Scientist: The target is an FHA domain-containing protein from a Candidatus Melainabacteria bacterium, with this sequence: MPNSQVYLVLSETNEMFAITCPATIGSDRKSDVVLEHPYPEPIQVSITEADGKYQAKIEQGSFKAKSKIGIFPITVWTTINGKPLKSDMPLEEGDCLKIGENIYWFTLNAHDPPV

The starting design is a 76-residue minibinder: SERRRREERVAALRRELRALAARLRGGERLDPDEARAALRLMGDFLRDVFALGEEISEEDQPVLKEIFREAMRALA

Predicted structure:
């Protein structure tokens, strides 16, 4: 069986979440990683693996969601390295997955091996 | 203004991150405390960039990835 364990590192806290692909990240409490900060609408992102390559896509929700700060409308985004997650997109070591205010680093290694 | 102050922080954080990446290319390695500080610096930078409605630039991407990789190597 290929090794499908990968890690998301929450940028604001450095907390590491070990996940096994296929995995979900989202607002639903049943997600493998539950968002720390709300998204304006229900959202679920999946990470899948095939032939040693990883990709992410939105399973529920939109890469672009409308919200407000007080009365001022704002747009909240879901991106990989700043590029909106409009369709399946590759995830590679060190990529930044942003789901609204939730910013994760993607890594295949929890720690670099000691020399 | 708040936006201008955020823009100034982004510029300062970008300079710090680029300086750190240059030291790593020169062979410097981080200890765990330095790695956690580097990750915090990157988090602050990303939060401000996205709060301005901007994206990670092509010039910034390799800098951030290099620092992230070293930080993860340093943490046990």
């Amino acid at each position: 069986m290929p090794n499908s364990q990968v890690y998301l590192v929450l940028s604001e806290t450095n907390e590491m979440f070990a996940i096994t692909c296929p995995a979900t990240i989202g607002s639903d409490r049943k997600s493998d990683v539950v968002l720390e900060h709300p998204y304006p609408e229900p959202i679920q992102v999946s990470i899948t693996e095939a032939d040693g390559k990883y990709q992410a896509k939105i399973e529920q929700g939109s890469f672009k969601a409308k919200s407000k700060i007080g009365i001022f409308p704002i747009t909240v985004w879901t991106t990989i390295n700043g590029k909106p997650l409009k369709s399946d997109m590759p995830l590679e070591e060190g990529d930044c997955l942003k789901i609204g205010e939730n910013i994760y680093w993607f890594t295949l290694n929890a720690h670099d091996p000691p020399v | 203004s708040e936006r201008r102050r955020r823009e100034e922080r982004v510029a300062a954080l970008r300079r710090e991150l680029r300086a750190l990446a240059a030291r790593l290319r020169g062979g410097e390695r981080l200890d765990p405390d330095e790695a956690r500080a580097a990750l915090r610096l990157m988090g602050d930078f990303l939060r401000d960039v996205f709060a301005l409605g901007e994206e990670i630039s092509e010039e910034d991407q390799p800098v951030l990835k290099e620092i992230f990789r070293e930080a993860m190597r340093a943490l046990a």

How does it sit on the target?

Colleague: The structures and outcomes here are all computed predictions, untested by experiment. From the binder's second helix, Leu39 rests against target Asn14, Met42 and Leu46 against target Trp105, and Phe50 against target Lys98 and Ile103. In the following loop, Glu55 meets target Gly82, and Ile56 meets target Asn81 and Cys96. From the third helix, Gln61 hydrogen-bonds to the backbone of target Asn81, Lys65 forms a salt bridge with target Asp95, and Leu64 and Phe68 lie against target Trp105.

Scientist: What is the expected binding outcome of Glu55Pro in the binder?

Colleague: Probably unchanged binding. Proline touches target Gly82 just as glutamate does, so the loop seems to tolerate a rigid, uncharged residue in this setting. The starting design remains the running best.

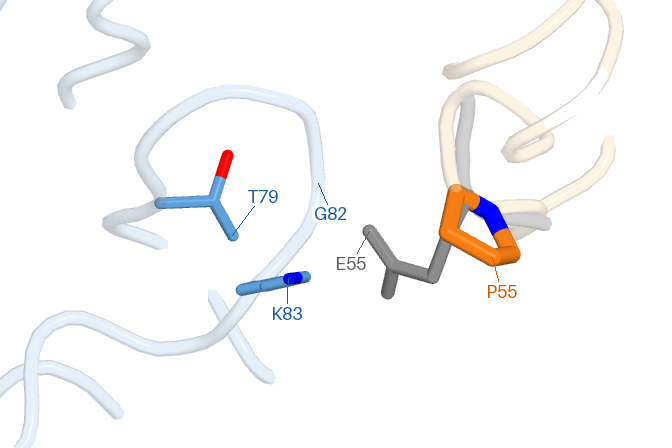
Glu55Pro near target Thr79, Gly82 and Lys83, with the old side chain gray, the new one orange and target residues blue. The close-ups each come from a single predicted structure, whose polar contacts are dashed; only those that persist from model to model count as bonds in the text.

Scientist: Does the Lys65Thr mutant lose or gain affinity relative to the running best?

Colleague: It is predicted to lose affinity. Lysine lies against target Gly94 and pairs with the negative charge of target Asp95. Threonine is short and neutral, so losing that salt bridge is a plausible cause, though the mutant cannot be placed reliably.

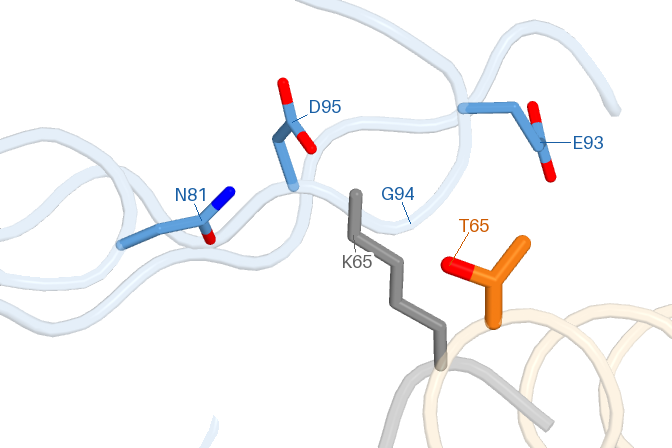
Lys65Thr with target Asn81, Glu93, Gly94 and Asp95.

Scientist: Is the binder worse after Arg36His and Met42Ala together?

Colleague: No, it is predicted to bind far better. In the second helix, Arg36 only grazes target Asn14, whereas histidine rests against target Pro114. Alanine keeps methionine's contact with target Trp105. Elsewhere, binder Leu46 reaches target Cys96, binder Phe50 reaches target Gly82, and binder Ile56 gains a backbone-to-backbone hydrogen bond with target Asn81. Less bulk may let the binder settle closer, but neither substitution can be credited alone. Both enter the running best.

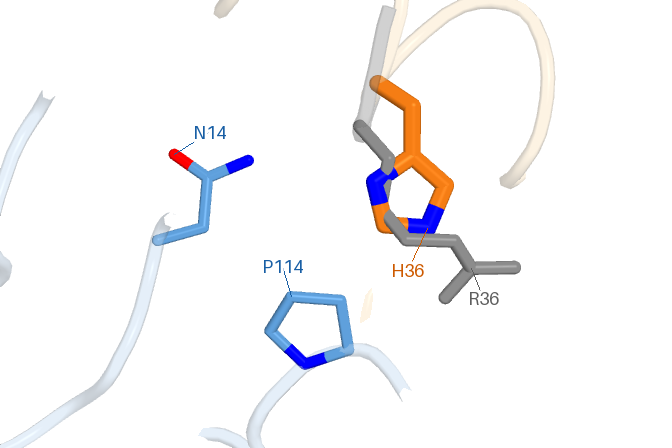
Arg36His with target Asn14 and Pro114.

Scientist: Is Phe68His likely to be harmful to binding?

Colleague: Yes, likely very harmful. This third-helix phenylalanine covers target Gly94, Trp105 and Thr107 on the strands. The mutant has no dependable pose, but a smaller, more polar ring is presumably a poor partner for the tryptophan's nonpolar face.

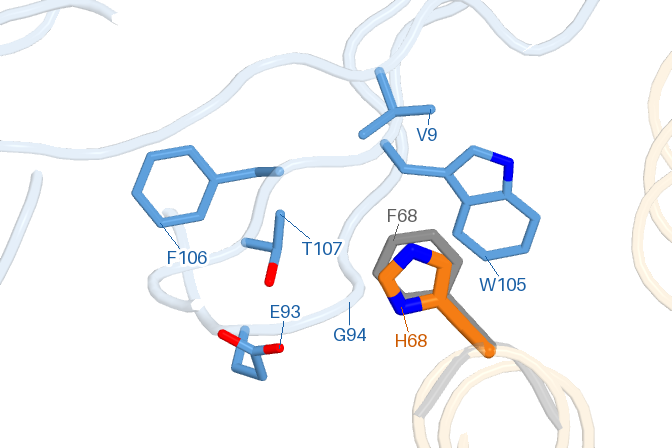
Phe68His laid onto the earlier design's pose, with target Val9, Gly94, Trp105 and Thr107.

Scientist: What is the net effect on binding of Glu55Asp with Leu75Ala?

Colleague: A large predicted loss. In the running best, Glu55 now touches target Lys83 as well as Gly82, and the shorter aspartate keeps only Gly82. In the third helix, Leu75 skims target Asp112, while alanine meets target His111. The contacts recently gained by binder Leu46, Phe50 and Ile56 disappear, suggesting a shift in seating that either substitution could cause.

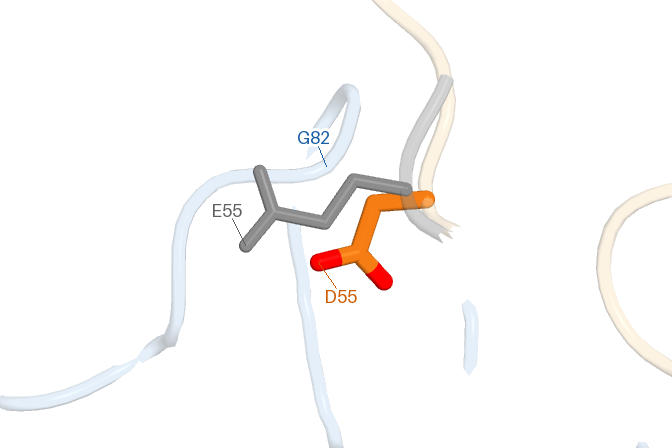
Glu55Asp beside target Gly82, with the old binder laid onto the new pose.

Scientist: If Ile56Thr were made, would binding suffer?

Colleague: Yes, it is expected to suffer badly. Isoleucine nestles against target Asn81 and Cys96, whereas threonine only brushes target Asn81 and Gly82 and loses the backbone hydrogen bond. Binder Ala42 also leaves target Trp105, and binder Phe50 leaves target Gly82. A new salt bridge from binder Glu55 to target Lys98 and a hydrogen bond from binder Arg69 to the backbone of target Glu93 do not compensate. The loop appears to need a nonpolar anchor here.

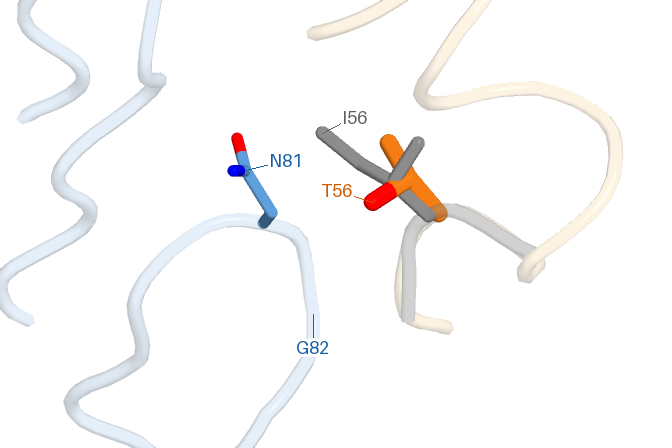
Ile56Thr beside target Asn81 and Gly82, with the old binder laid onto the new pose.

Scientist: What outcome is expected from Ile56Leu?

Colleague: Probably much improved binding. Leucine stays against target Asn81 and preserves the backbone hydrogen bond. It gives up target Cys96, which binder Phe50 now touches, while binder Phe68 loses target Gly94. Leucine's shape may suit the loop better, though these exchanges do not explain so large a gain. Leu56 joins the running best.

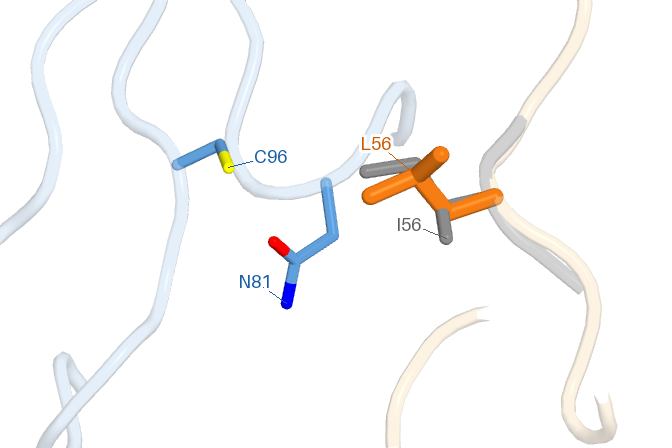
Ile56Leu with target Asn81 and Cys96.

Scientist: Does the Glu55Lys mutant lose or gain affinity?

Colleague: It loses a great deal of predicted affinity. Lysine keeps the contact with target Gly82 but not with target Lys83. Reversing the charge beside that positive residue may turn attraction into repulsion.

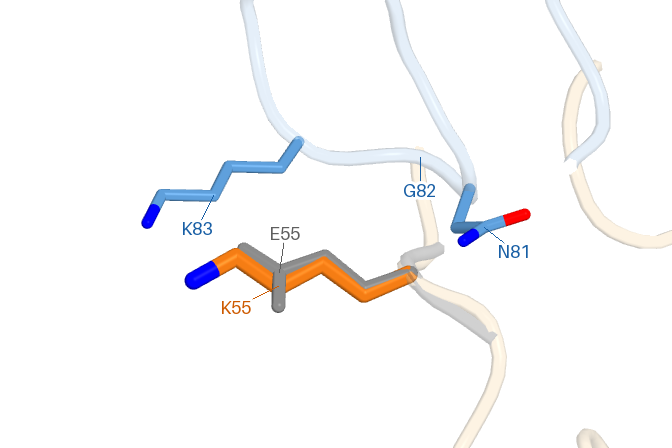
Glu55Lys with target Asn81, Gly82 and Lys83.

Scientist: Is the Leu39Tyr mutant a worse binder than the running best?

Colleague: Yes, it is modelled as far worse. Leucine in the second helix leans on target Asn14. Tyrosine may be too large for that spot, but with no trustworthy pose for the mutant, crowding remains a guess.

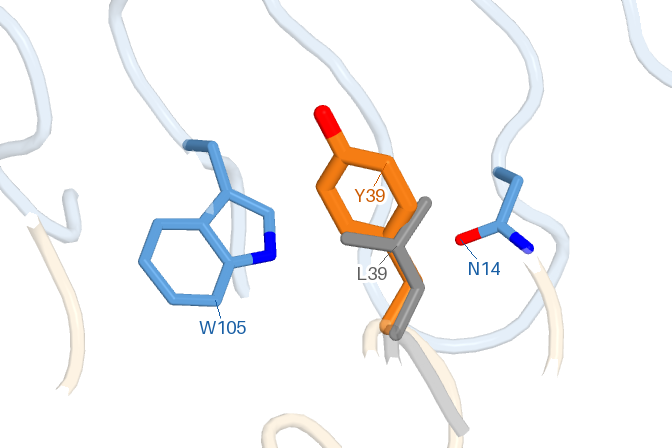
Leu39Tyr laid onto the earlier design's pose, with target Asn14 and Trp105.

Scientist: Is Glu55Gly likely to harm binding?

Colleague: Yes, likely severely. Glutamate's contacts with target Gly82 and Lys83 give way to a faint touch on target Asn81 and Gly82. Removing the side chain may cost a favorable charge and loosen the loop. Proline is tolerated in the starting design, but there Glu55 has no contact with target Lys83 to lose.

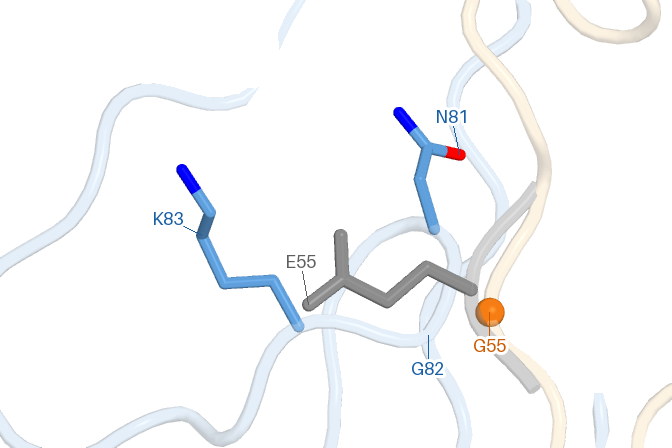
Glu55Gly with target Asn81, Gly82 and Lys83.

Scientist: What is the net effect of adding Gly43His to the running best?

Colleague: A net gain in predicted binding. Glycine in the second helix hardly reaches target Ser11. Histidine lies against Ser11 and Glu12 in that target loop, hydrogen-bonding to the serine and to the glutamate's backbone. Its ring seems to fill a vacant space while offering the polar partners this edge can use. His43 is carried forward.

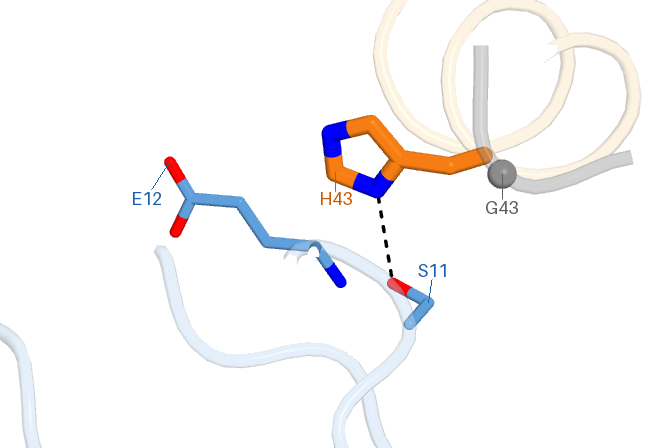
Gly43His with target Ser11 and Glu12.

Scientist: If Phe50Trp and Glu55Gln were made together, would binding suffer?

Colleague: Yes, predicted binding falls sharply. Phe50 now spans target Asn81, Gly82, Cys96, Lys98 and Ile103, of which tryptophan retains only Lys98 and Ile103. Glutamine loses target Lys83 and scarcely meets Gly82. Binder Ala42 parts from target Trp105, and binder Leu56 loses its backbone bond to target Asn81. The larger ring, the missing charge or both could be responsible.

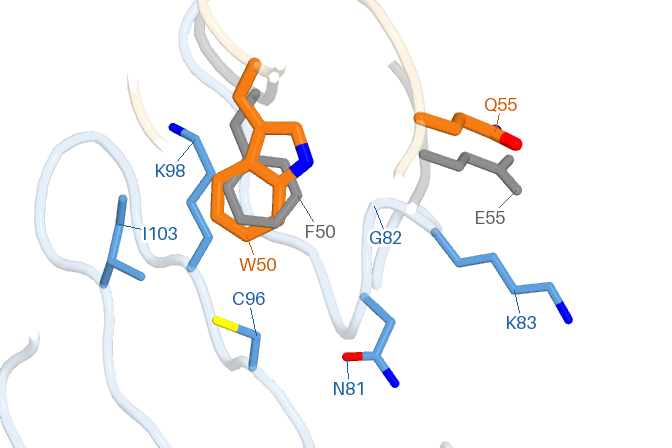
Phe50Trp and Glu55Gln with target Asn81, Gly82, Lys83, Cys96, Lys98 and Ile103.

Scientist: What is the expected outcome of Arg15Ala with Leu56Val?

Colleague: Probably unchanged binding. Position 15, in the binder's first helix, makes no lasting target contact with either residue. Valine keeps leucine's contact and backbone bond with target Asn81, although binder Phe50 loses target Cys96 and binder Met72 loses target His111. Valine resembles threonine in shape, which suggests that threonine's trouble is polarity. The running best keeps Arg15 and Leu56.

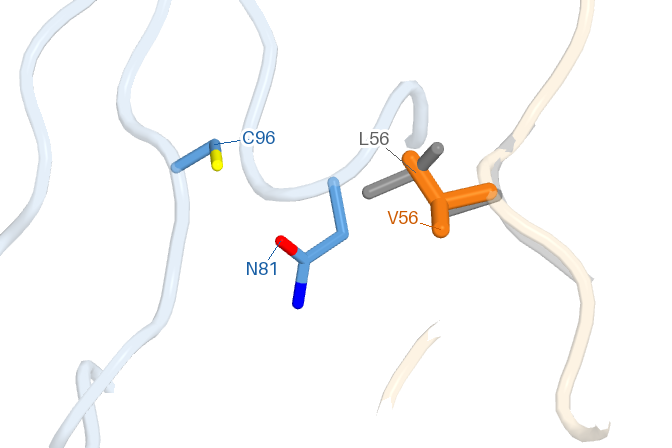
Leu56Val with target Asn81 and Cys96.

Scientist: Does Phe50Ser lose or gain affinity relative to the running best?

Colleague: It is predicted to lose affinity. Of the patch under phenylalanine, serine touches only target Lys98, to which it hydrogen-bonds. Binder Gln61 also gains a hydrogen bond to target Asn81, but these polar links apparently cannot replace a sizeable nonpolar side chain.

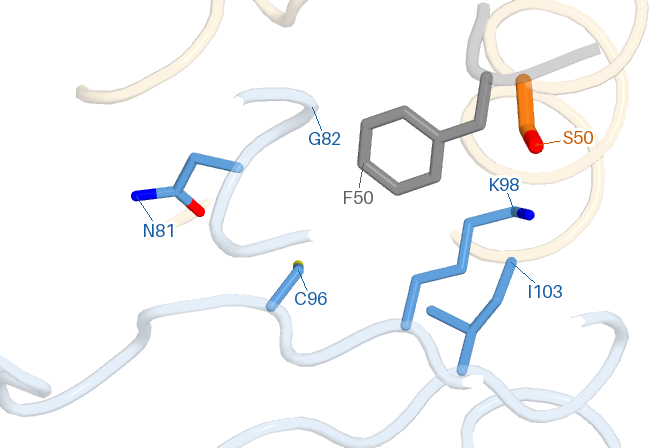
Phe50Ser with target Asn81, Gly82, Cys96, Lys98 and Ile103.

Scientist: Is the binder worse after Phe50Leu?

Colleague: No, it is expected to bind about the same. Leucine also retains only target Lys98, so contacts alone do not explain why it fares better than serine. Nonpolar bulk may matter more than an aromatic ring. Phe50 stays.

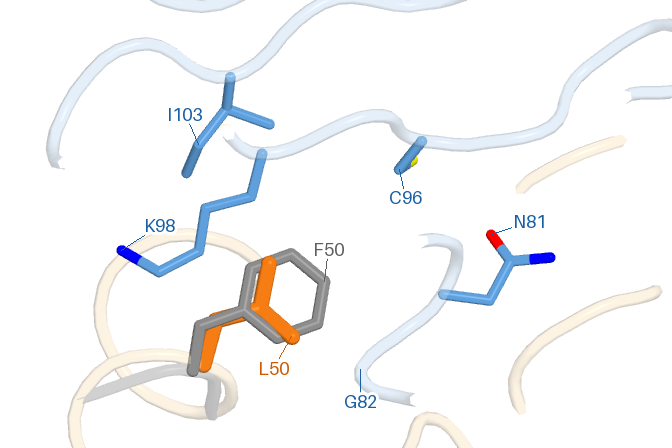
Phe50Leu with target Asn81, Gly82, Cys96, Lys98 and Ile103.

Scientist: Is Phe50Tyr likely to be harmful?

Colleague: Yes, likely very harmful. Tyrosine keeps target Gly82, Lys98 and Ile103 but loses Asn81 and Cys96, and a new hydrogen bond from binder His36 to target Asn14 does not rescue it. Since leucine sheds those contacts harmlessly, the likelier problem is accommodating the added hydroxyl.

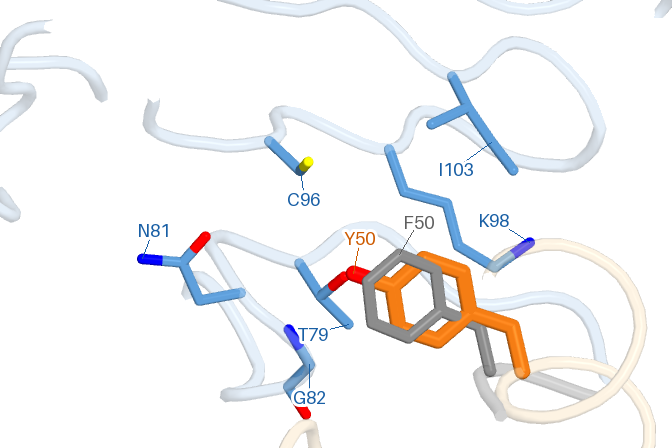
Phe50Tyr with target Thr79, Asn81, Gly82, Cys96, Lys98 and Ile103.

Scientist: What is the net effect on binding of Arg73Asn?

Colleague: Essentially none is predicted. This third-helix arginine has no persistent contact, while asparagine rests against target His111. That touch on the target's tail seems to add little, and the substitution is not kept.

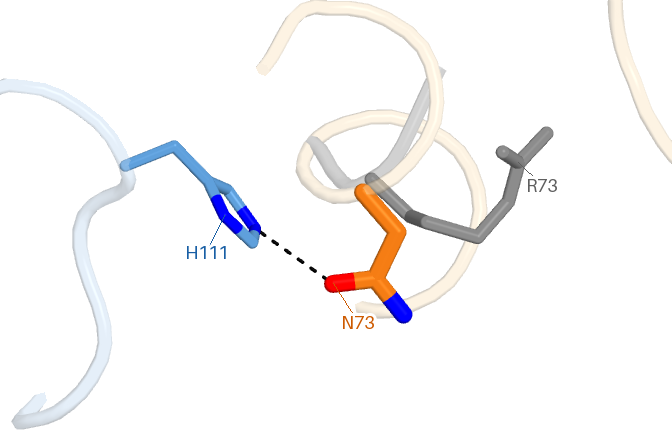
Arg73Asn with target His111.

Scientist: If Gln61Tyr and Arg73Gln were made, would binding suffer?

Colleague: Yes, it is predicted to suffer greatly. Tyrosine keeps glutamine's contact with target Asn81 and adds a hydrogen bond to target Asp95, while binder Gln73 just grazes target Asp112. Binder Ala42, however, loses target Trp105. The bulky tyrosine might tilt the binder, but its effect cannot be separated from its partner's.

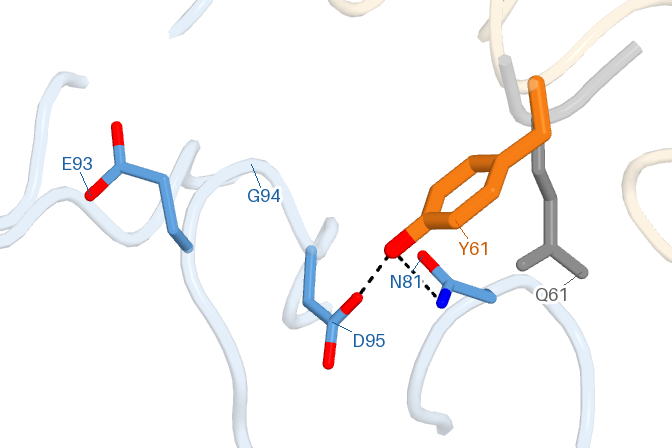
Gln61Tyr with target Asn81, Glu93, Gly94 and Asp95.

Scientist: What is the expected binding outcome of Glu54Gln?

Colleague: Probably unchanged binding. Either residue only skims target Gly82 from the binder's loop, so this charge appears dispensable. The running best stays as it is.

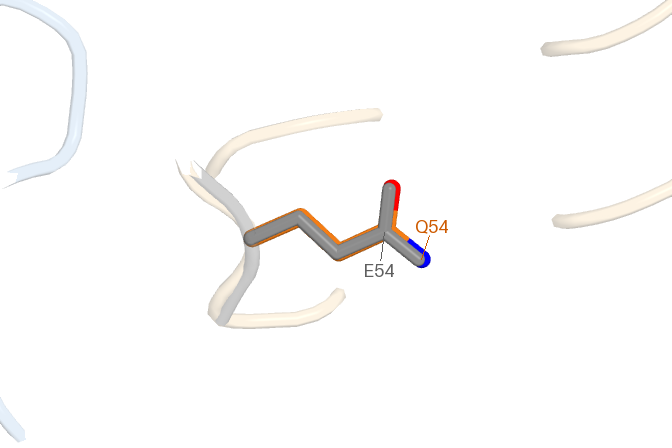
Glu54Gln, with no target residue near enough to be drawn.

Scientist: Which design is best overall?

Colleague: The one carrying Arg36His, Met42Ala, Gly43His and Ile56Leu. It is predicted to bind far better than the start, with a confidently modelled interface. Its sequence is: SERRRREERVAALRRELRALAARLRGGERLDPDEAHAALRLAHDFLRDVFALGEELSEEDQPVLKEIFREAMRALA

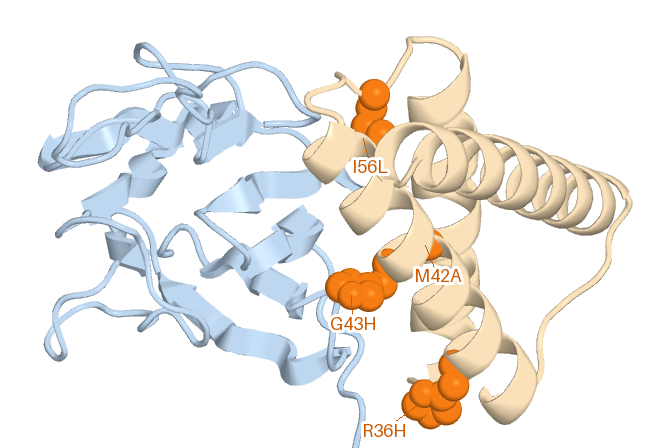
The whole final complex, with the target pale blue, the binder pale orange and side chains that differ from the start as orange spheres.

Scientist: What does this target want from a binder?

Colleague: The predictions favor a nonpolar face over the target's strands, with binder Ala42, Leu46, Leu64 and Phe68 gathered around target Trp105. Binder position 50 does best with phenylalanine or leucine beside target Lys98. In the binder's loop, they favor leucine, or perhaps valine, at 56, with its backbone bonded to target Asn81, and glutamate at 55 once it reaches target Lys83.

Around that core, they favor binder Lys65 opposite target Asp95, Leu39 against target Asn14, and His43 hydrogen-bonding to target Ser11 and Glu12. Binder His36 and Ala42 are supported only as a pair, while positions 15, 54 and 73 look tolerant.

They disfavor polar replacements at binder positions 50, 56 and 68, tyrosine at 39, threonine at 65, and lysine or glycine at 55. Tryptophan at 50 and tyrosine at 61 are suspect, though each appears only alongside another substitution. An added hydrogen bond seems to pay only when the existing packing survives.